Substitutions in a minibinder against a PIN domain protein

Our target was a PIN domain-containing protein from Candidatus Uhrbacteria.

Target sequence: MPNTSPEKKRILIDSSVIIAGLLSPSGGSAKVLNACREGGVFCYLSPAIRNEVVRNLPANQPSLKEQFERYASSCQTAEVKDEELNEFVGIVDEKDIHVIIAARNAGADVIVSLNRKHLLDNMRIRNVIHVRIITPKTLIREIAL

Starting minibinder: MTEKEKLEKALEEFIEENPDFGDNFLEDLLKIYSIKQLIKAMDEYIKQGKKPAEAIFKILFKV

In silico complex, binder last:
Amino acid sequence: MPNTSPEKKRILIDSSVIIAGLLSPSGGSAKVLNACREGGVFCYLSPAIRNEVVRNLPANQPSLKEQFERYASSCQTAEVKDEELNEFVGIVDEKDIHVIIAARNAGADVIVSLNRKHLLDNMRIRNVIHVRIITPKTLIREIAL
Amino acid sequence: MTEKEKLEKALEEFIEENPDFGDNFLEDLLKIYSIKQLIKAMDEYIKQGKKPAEAIFKILFKV
Repeated sequence: MPNTSPEKKRILIDSSVIIAGLLSPSGGSAKVLNACREGGVFCYLSPAIRNEVVRNLPANQPSLKEQFERYASSCQTAEVKDEELNEFVGIVDEKDIHVIIAARNAGADVIVSLNRKHLLDNMRIRNVIHVRIITPKTLIREIAL
Repeated sequence: MTEKEKLEKALEEFIEENPDFGDNFLEDLLKIYSIKQLIKAMDEYIKQGKKPAEAIFKILFKV
């Protein structure tokens, strides 16, 4: 019999999913963030993704930054070196390259994103990476959340 | 069309394109932003030629 016992997925969550989960607790992105906090998956965060989230949260809502920091404390860090960014220049939108490399350096099984134009539906990326890029809805279905 | 109705219509289009967000998304946003803030920001992107759903995405993620 094939072994269908689940291994915990190693996931990289881009800033869109983190922001969506913080802004909308009732949505699928929030379920993914909860799975990270509860230990249902191995979650990774890069410094660039952290900076993107903080930059995009409303400054007059410090509770959201506090919620983000609680989520971030449950994540492992995926470092990205500046010299690694050159590998995908001209292939991936420059502001998205860090996500691809962070996922590779984390050994991530998937990147979880809501960004269709730049990531989910980007045909240029699909030709050059092995890491799947999926939505929170797809992840939730795959891990039976 | 009132400002709230305009926003609700844009959010309906956004949710169709992004079904990950729940039915309570507007209520969640209004805990953080005022209707006037959301409409003002949305209108700026619409003046740039963005569709309402795309404008919502850009407000949330500044991309």

Every structure and binding change described here was predicted by computer, and none was measured.

We began with E17L+D28F, predicted to make a far poorer binder than the starting design, our incumbent. The binder's E17, in helix 1, had only grazed target R116, but D28, in helix 2, had hydrogen-bonded to target S24 and S26. Phenylalanine could not make those bonds, a plausible cost, although this candidate had no reliable pose to inspect.

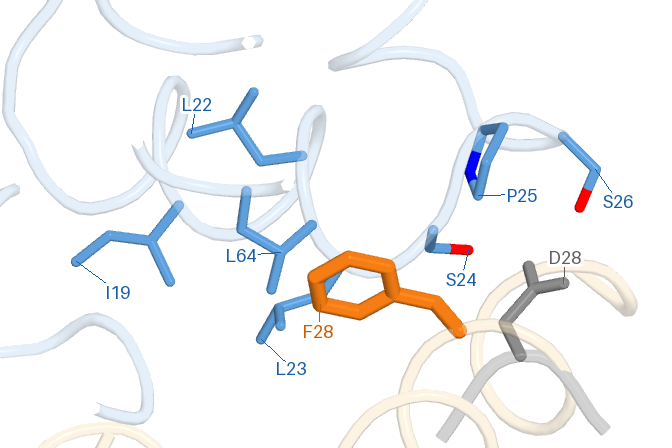
D28F overlaid on the earlier pose near target S24, P25 and S26, with the old side chain gray, the new one orange and target residues blue. These views use one predicted model apiece and draw its polar contacts as dashes; only those that persist from model to model count as bonds in the text.

D28L+F57Y+F61H was predicted to weaken binding greatly. Besides removing D28, it changed helix 4, where the binder's F57 had rested on target N115 and F61 on target S16 and I19. The complex became uncertain, and we could not divide the blame.

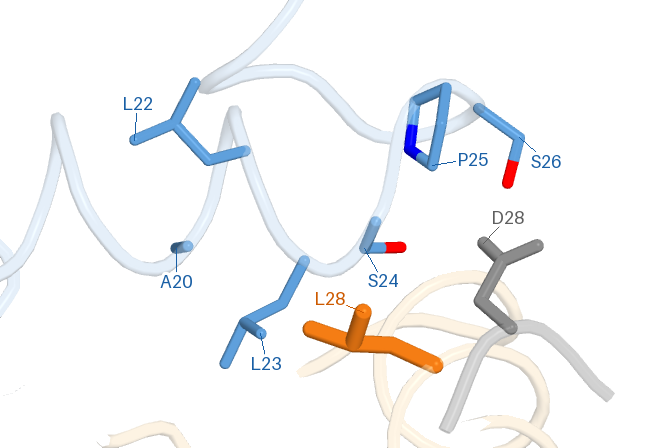
D28L overlaid on the earlier pose near target S24, P25 and S26.

D20E+K62Q probably left the binder holding the target less tightly, by the model's estimate. The binder's loop residue D20 had hydrogen-bonded to target G28 and S29, while K62 had leaned on target N56. Glutamate kept the charge but added length, perhaps misplacing it. No dependable pose emerged to check that.

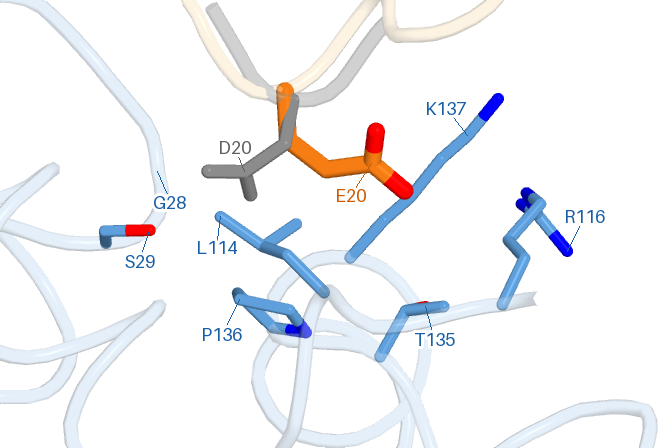
D20E near target G28, S29, L114 and P136.

D28N+K31E was a large affinity-reducing change in the prediction. The binder's K31 had merely brushed target Q61, and asparagine roughly preserved the shape of D28 without its charge. The target's serines may have preferred a carboxylate, but with the docking unresolved, the charge reversal at 31 remained a suspect too.

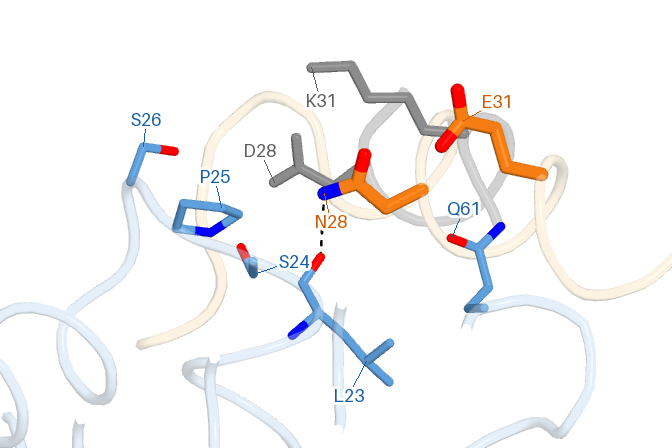
D28N and K31E near target S24, S26 and Q61.

Relative to the incumbent, N24Q+F61H made a poorer predicted binder, with no clear placement on the target. The binder's loop residue N24 had been at the fringe, by target S26. I suspected F61H more, since it put a smaller, polar ring against the hydrophobic target I19.

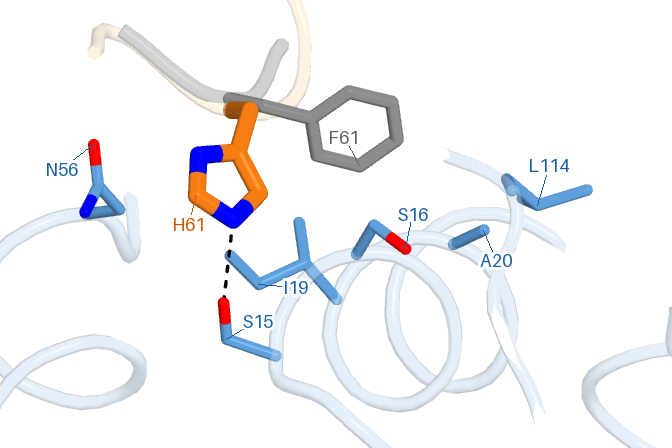
F61H near target S16, I19 and A20.

F21Y+D28Y weakened computed binding. The binder's F21, in a loop, had sat against target A20 and L114, nonpolar neighbours with little to offer a hydroxyl. The aspartate facing the target's serines was also gone. Either could have explained why the model found no convincing arrangement.

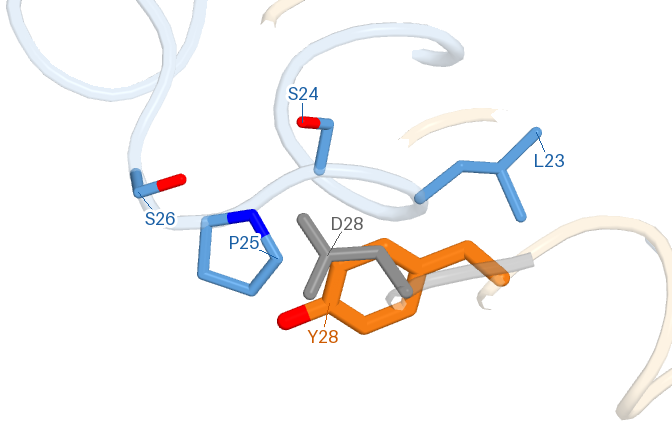
D28Y near target S24, P25 and S26.

F25Y+Y33F was expected to leave the binder attached much less tightly. The binder's F25, in helix 2, had lain against target S24, and Y33, just past that helix, against target P58. Adding a hydroxyl to one ring and removing it from the other looked conservative, yet the pose became unreliable. The old contacts did not explain why.

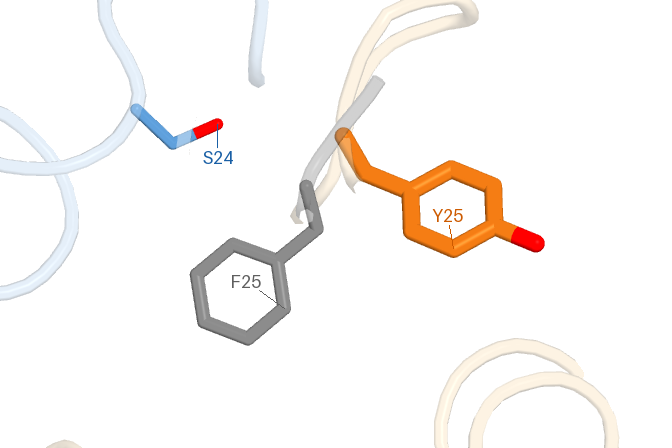
F25Y beside target S24.

D28V+I32F+K62Y sharply reduced predicted affinity. The binder's I32, in helix 2, had nestled among target L23, P58, Q61 and L64. A ring may have crowded that spot, but the candidate also lost D28 and put bulk beside target N56, and it gave no trustworthy structure.

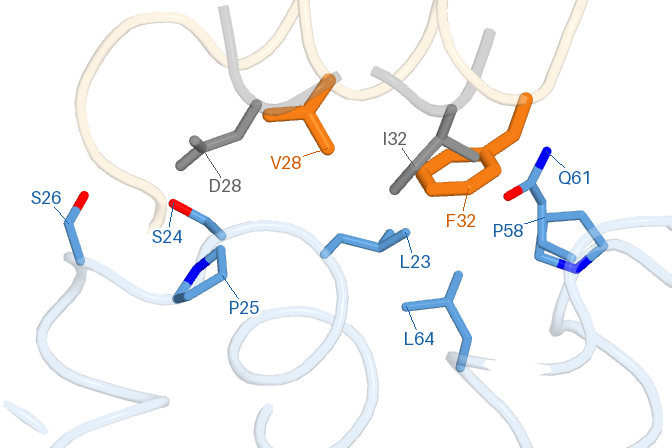
I32F and D28V near target L23, S24, S26, P58, Q61 and L64.

E16K+K62G made a far better predicted binder and became the incumbent. The binder's position 16, in helix 1, had no lasting target contact before or after, and G62 only skimmed target N56, where lysine had packed. The larger changes lay elsewhere. The binder's F25 gained packing against target A20 and L23, while D20 came to rest on target T135, giving up L114, P136 and its backbone bond with G28. Glycine may have let the binder settle differently, though the charge reversal at 16 could also have contributed.

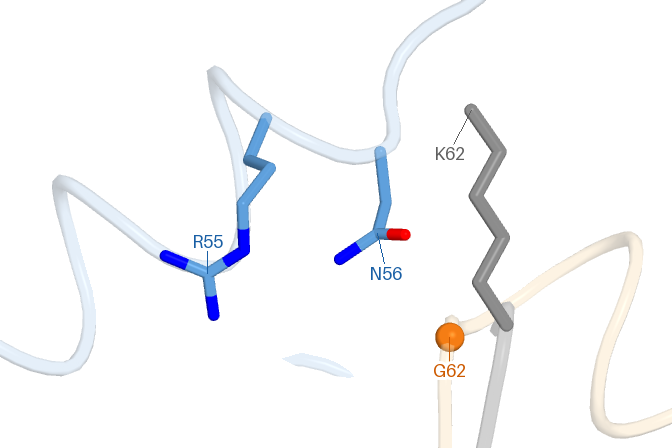
K62G near target R55 and N56.

On that new background, I32F+F57Y greatly weakened modelled binding. The binder's F32 kept target L23, Q61 and L64 and added P58, but Y57 lost the packing on target N115 and only grazed L114 and R116. The binder's F25 left target A20 and L23, and D20 returned to G28 and P136. The recent reseating had apparently been undone.

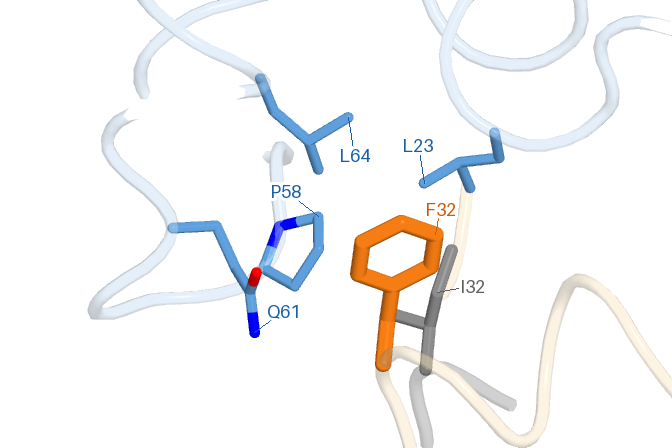
I32F among target L23, P58, Q61 and L64.

E17I+F21L+F57L was predicted to leave a much looser complex. The binder's position 17 remained marginal, L21 merely brushed target A20 and L114 where phenylalanine had packed, and L57 lost steady contact altogether. Leucine seemed too small to replace these rings. Again the binder's F25 withdrew from target A20 and L23, and new hydrogen bonds from D20 to target G28 and K137 evidently did not compensate.

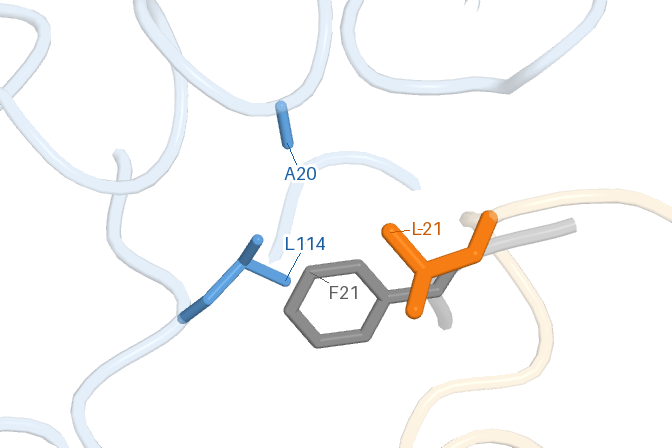
F21L near target A20 and L114.

D20S+F57Q brought a large drop in computed affinity. It shortened and neutralized the binder's side chain on target T135 and replaced the ring on target N115 with a flexible amide. Both plausibly cost packing, although the new pose was too uncertain to tell.

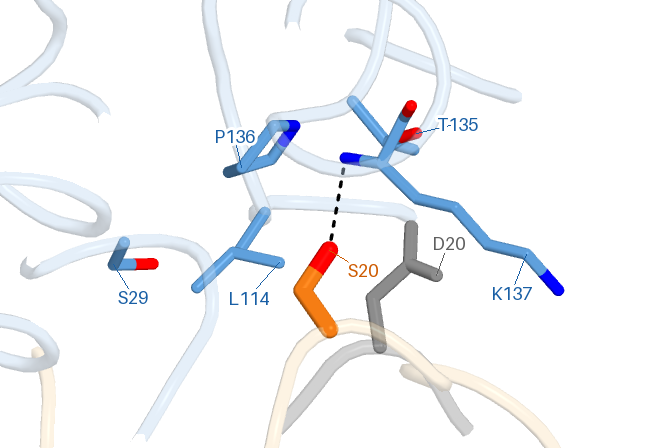
D20S near target S29, T135 and P136.

Against the incumbent, D20F+I32A+F61V made a far poorer predicted binder, without a credible pose. The binder's F61 had by then been covering target S16, I19 and A20, with its backbone bonded to N56. Valine there and alanine at 32 likely left hydrophobic surface unfilled, while a bulky ring replaced the acid at 20.

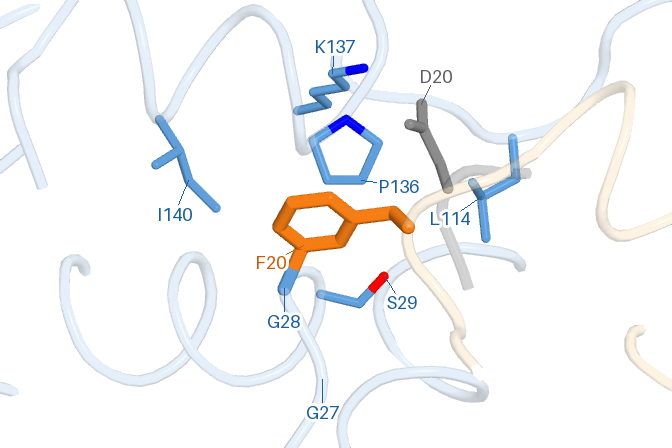
D20F near target G28, S29, L114 and P136.

L29Q+L60E was modelled to weaken binding severely, and no firm docking was found. The binder's L29, in helix 2, had only light contact with target L23, as had L60, in helix 4, with target I19 and N56. Such slight contacts hardly explained the loss, so these leucines may have supported the binder's own core.

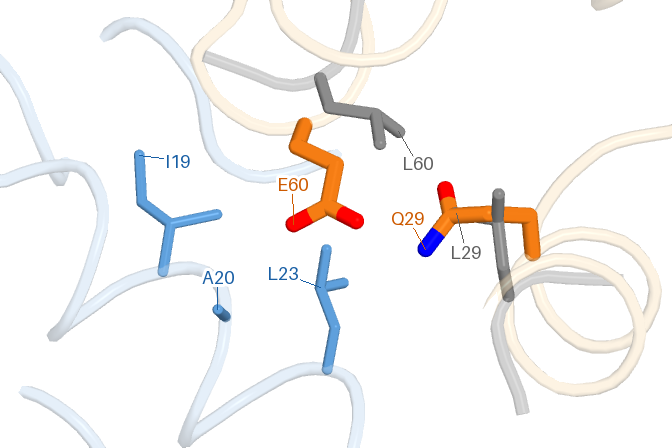
L60E and L29Q overlaid on the earlier pose near target I19, A20 and L23.

D20V+F25Y+I32Q probably left the binder much less tightly bound, according to the prediction. The binder's F25 and I32 had both pressed on target L23, and both became more polar as the aspartate by target T135 was removed. A mismatch with that leucine was a reasonable guess, but the complex was ill defined.

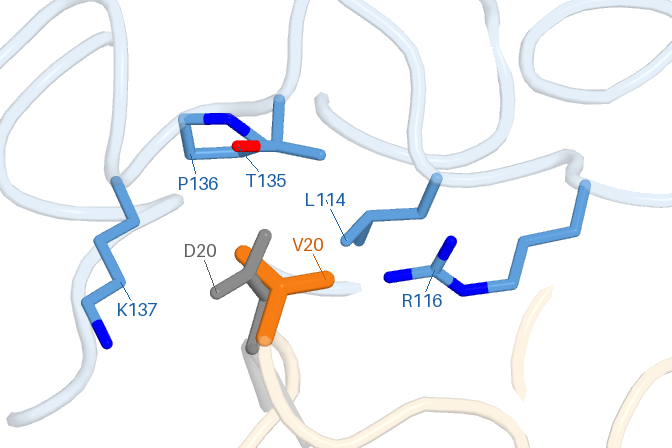
D20V overlaid on the earlier pose near target R116, T135 and P136.

D28V+I32R was a strongly affinity-reducing change in the model. Valine could not keep the binder's hydrogen bond to target S24, and arginine brought a long, charged side chain to target L23 and L64. Both looked chemically unsuitable, though no reliable structure showed their effects.

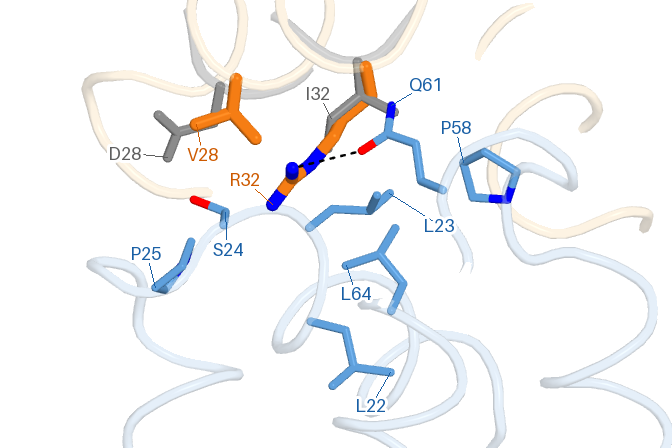
I32R and D28V near target L23, S24, Q61 and L64.

N18Q+N24E+F61E made a far poorer predicted binder than the incumbent, and its position on the target was unclear. The binder's loop residues N18 and N24 had been peripheral, by target L114 and by S24 and S26 respectively. Placing a charge against target I19, where the binder's F61 had been, seemed the likeliest cause.

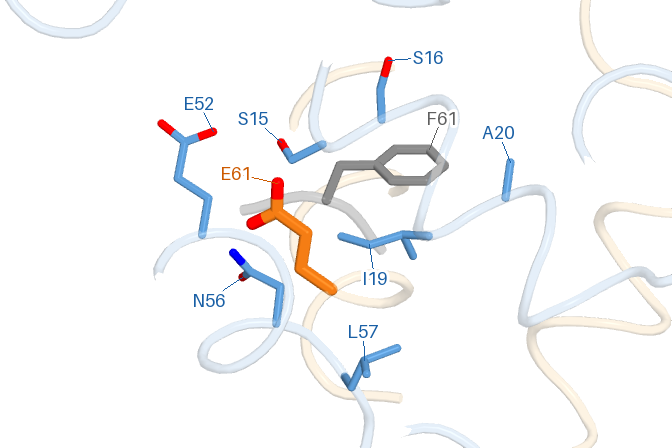
F61E overlaid on the earlier pose near target S16, I19, A20 and N56.

N24G+I32V+F57W strengthened predicted binding, and we carried all three substitutions forward. The binder's G24 stayed peripheral. V32 kept target L23 and Q61, let go of L64 and gained a backbone hydrogen bond to Q61. W57 kept target N115 and reached S16 as well, although the binder's F61 lost its packing on target A20. A compact branched residue and a broader ring may have fitted the surface better, but no substitution was tested alone.

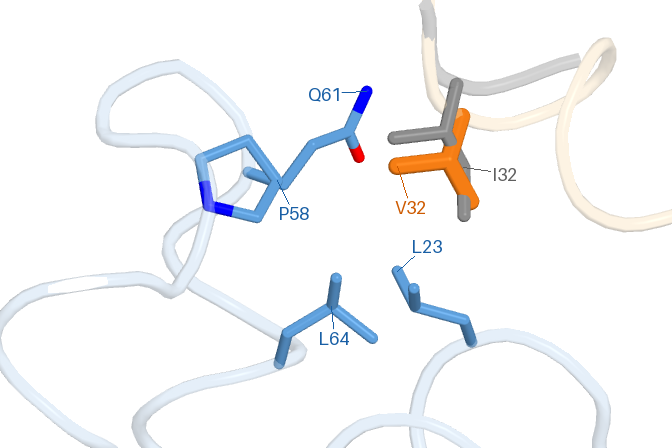
I32V among target L23, P58, Q61 and L64.

K50F+V63S was expected to leave the binder holding the target more tightly, and it became the incumbent. The binder's loop position 50 had no persistent target contact with either side chain. At the C-terminus, S63 grazed target H118 as well as N115, and the neighbouring G62 gained a backbone hydrogen bond to target N56. A small polar end residue may have helped the tail settle, while any contribution from F50 went unexplained.

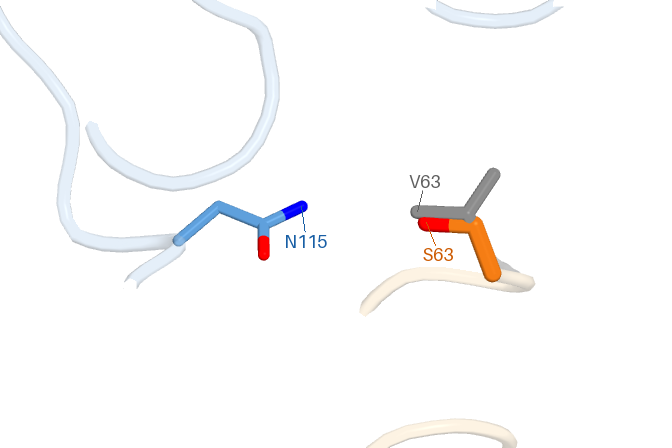
V63S beside target N115.

That candidate was the best overall. It carried E16K+N24G+I32V+K50F+F57W+K62G+V63S and was predicted to bind far better than the starting design, with a confidently modelled interface.

Final minibinder: MTEKEKLEKALEEFIKENPDFGDGFLEDLLKVYSIKQLIKAMDEYIKQGFKPAEAIWKILFGS

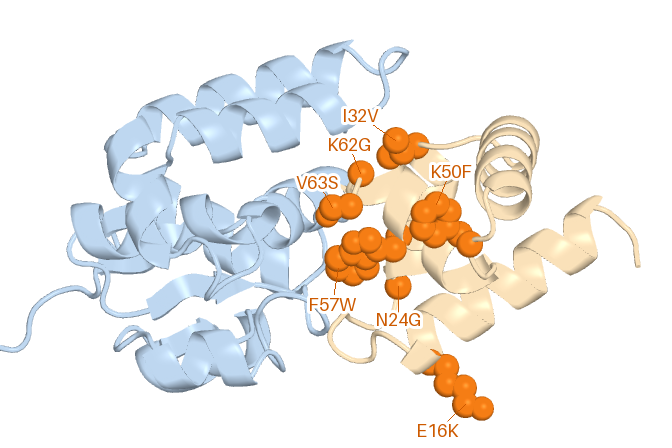
The final complex, with the target pale blue, the binder pale orange and side chains that differ from the start as orange spheres.

So what did this target want? Bearing in mind that substitutions always came in groups, the predictions favored an aromatic, hydrophobic face over the target's S16 to L23 helix and its surroundings. The binder's F21 covered target A20 and L114, F25 covered A20, L23 and S24, and F61 covered S16 and I19. Tryptophan at binder position 57 spanned target S16 and N115, while valine at 32 and tyrosine at 33 met target L23, along with Q61 and P58 respectively.

Around that face, the predictions favored two aspartates in the binder: D28, hydrogen-bonded to target S24 and S26, and D20, which in the final model rested on target T135 and formed a salt bridge with R116. They also favored glycine at binder position 62, whose backbone joined that of F61 in bonding to target N56.

The changes to avoid were those found only in poorer predicted binders: replacing either aspartate, shrinking or adding polarity to the phenylalanines at 21, 25 and 61, putting tyrosine, leucine or glutamine at 57, making 32 aromatic, polar or as small as alanine, and turning the leucines at 29 and 60 polar.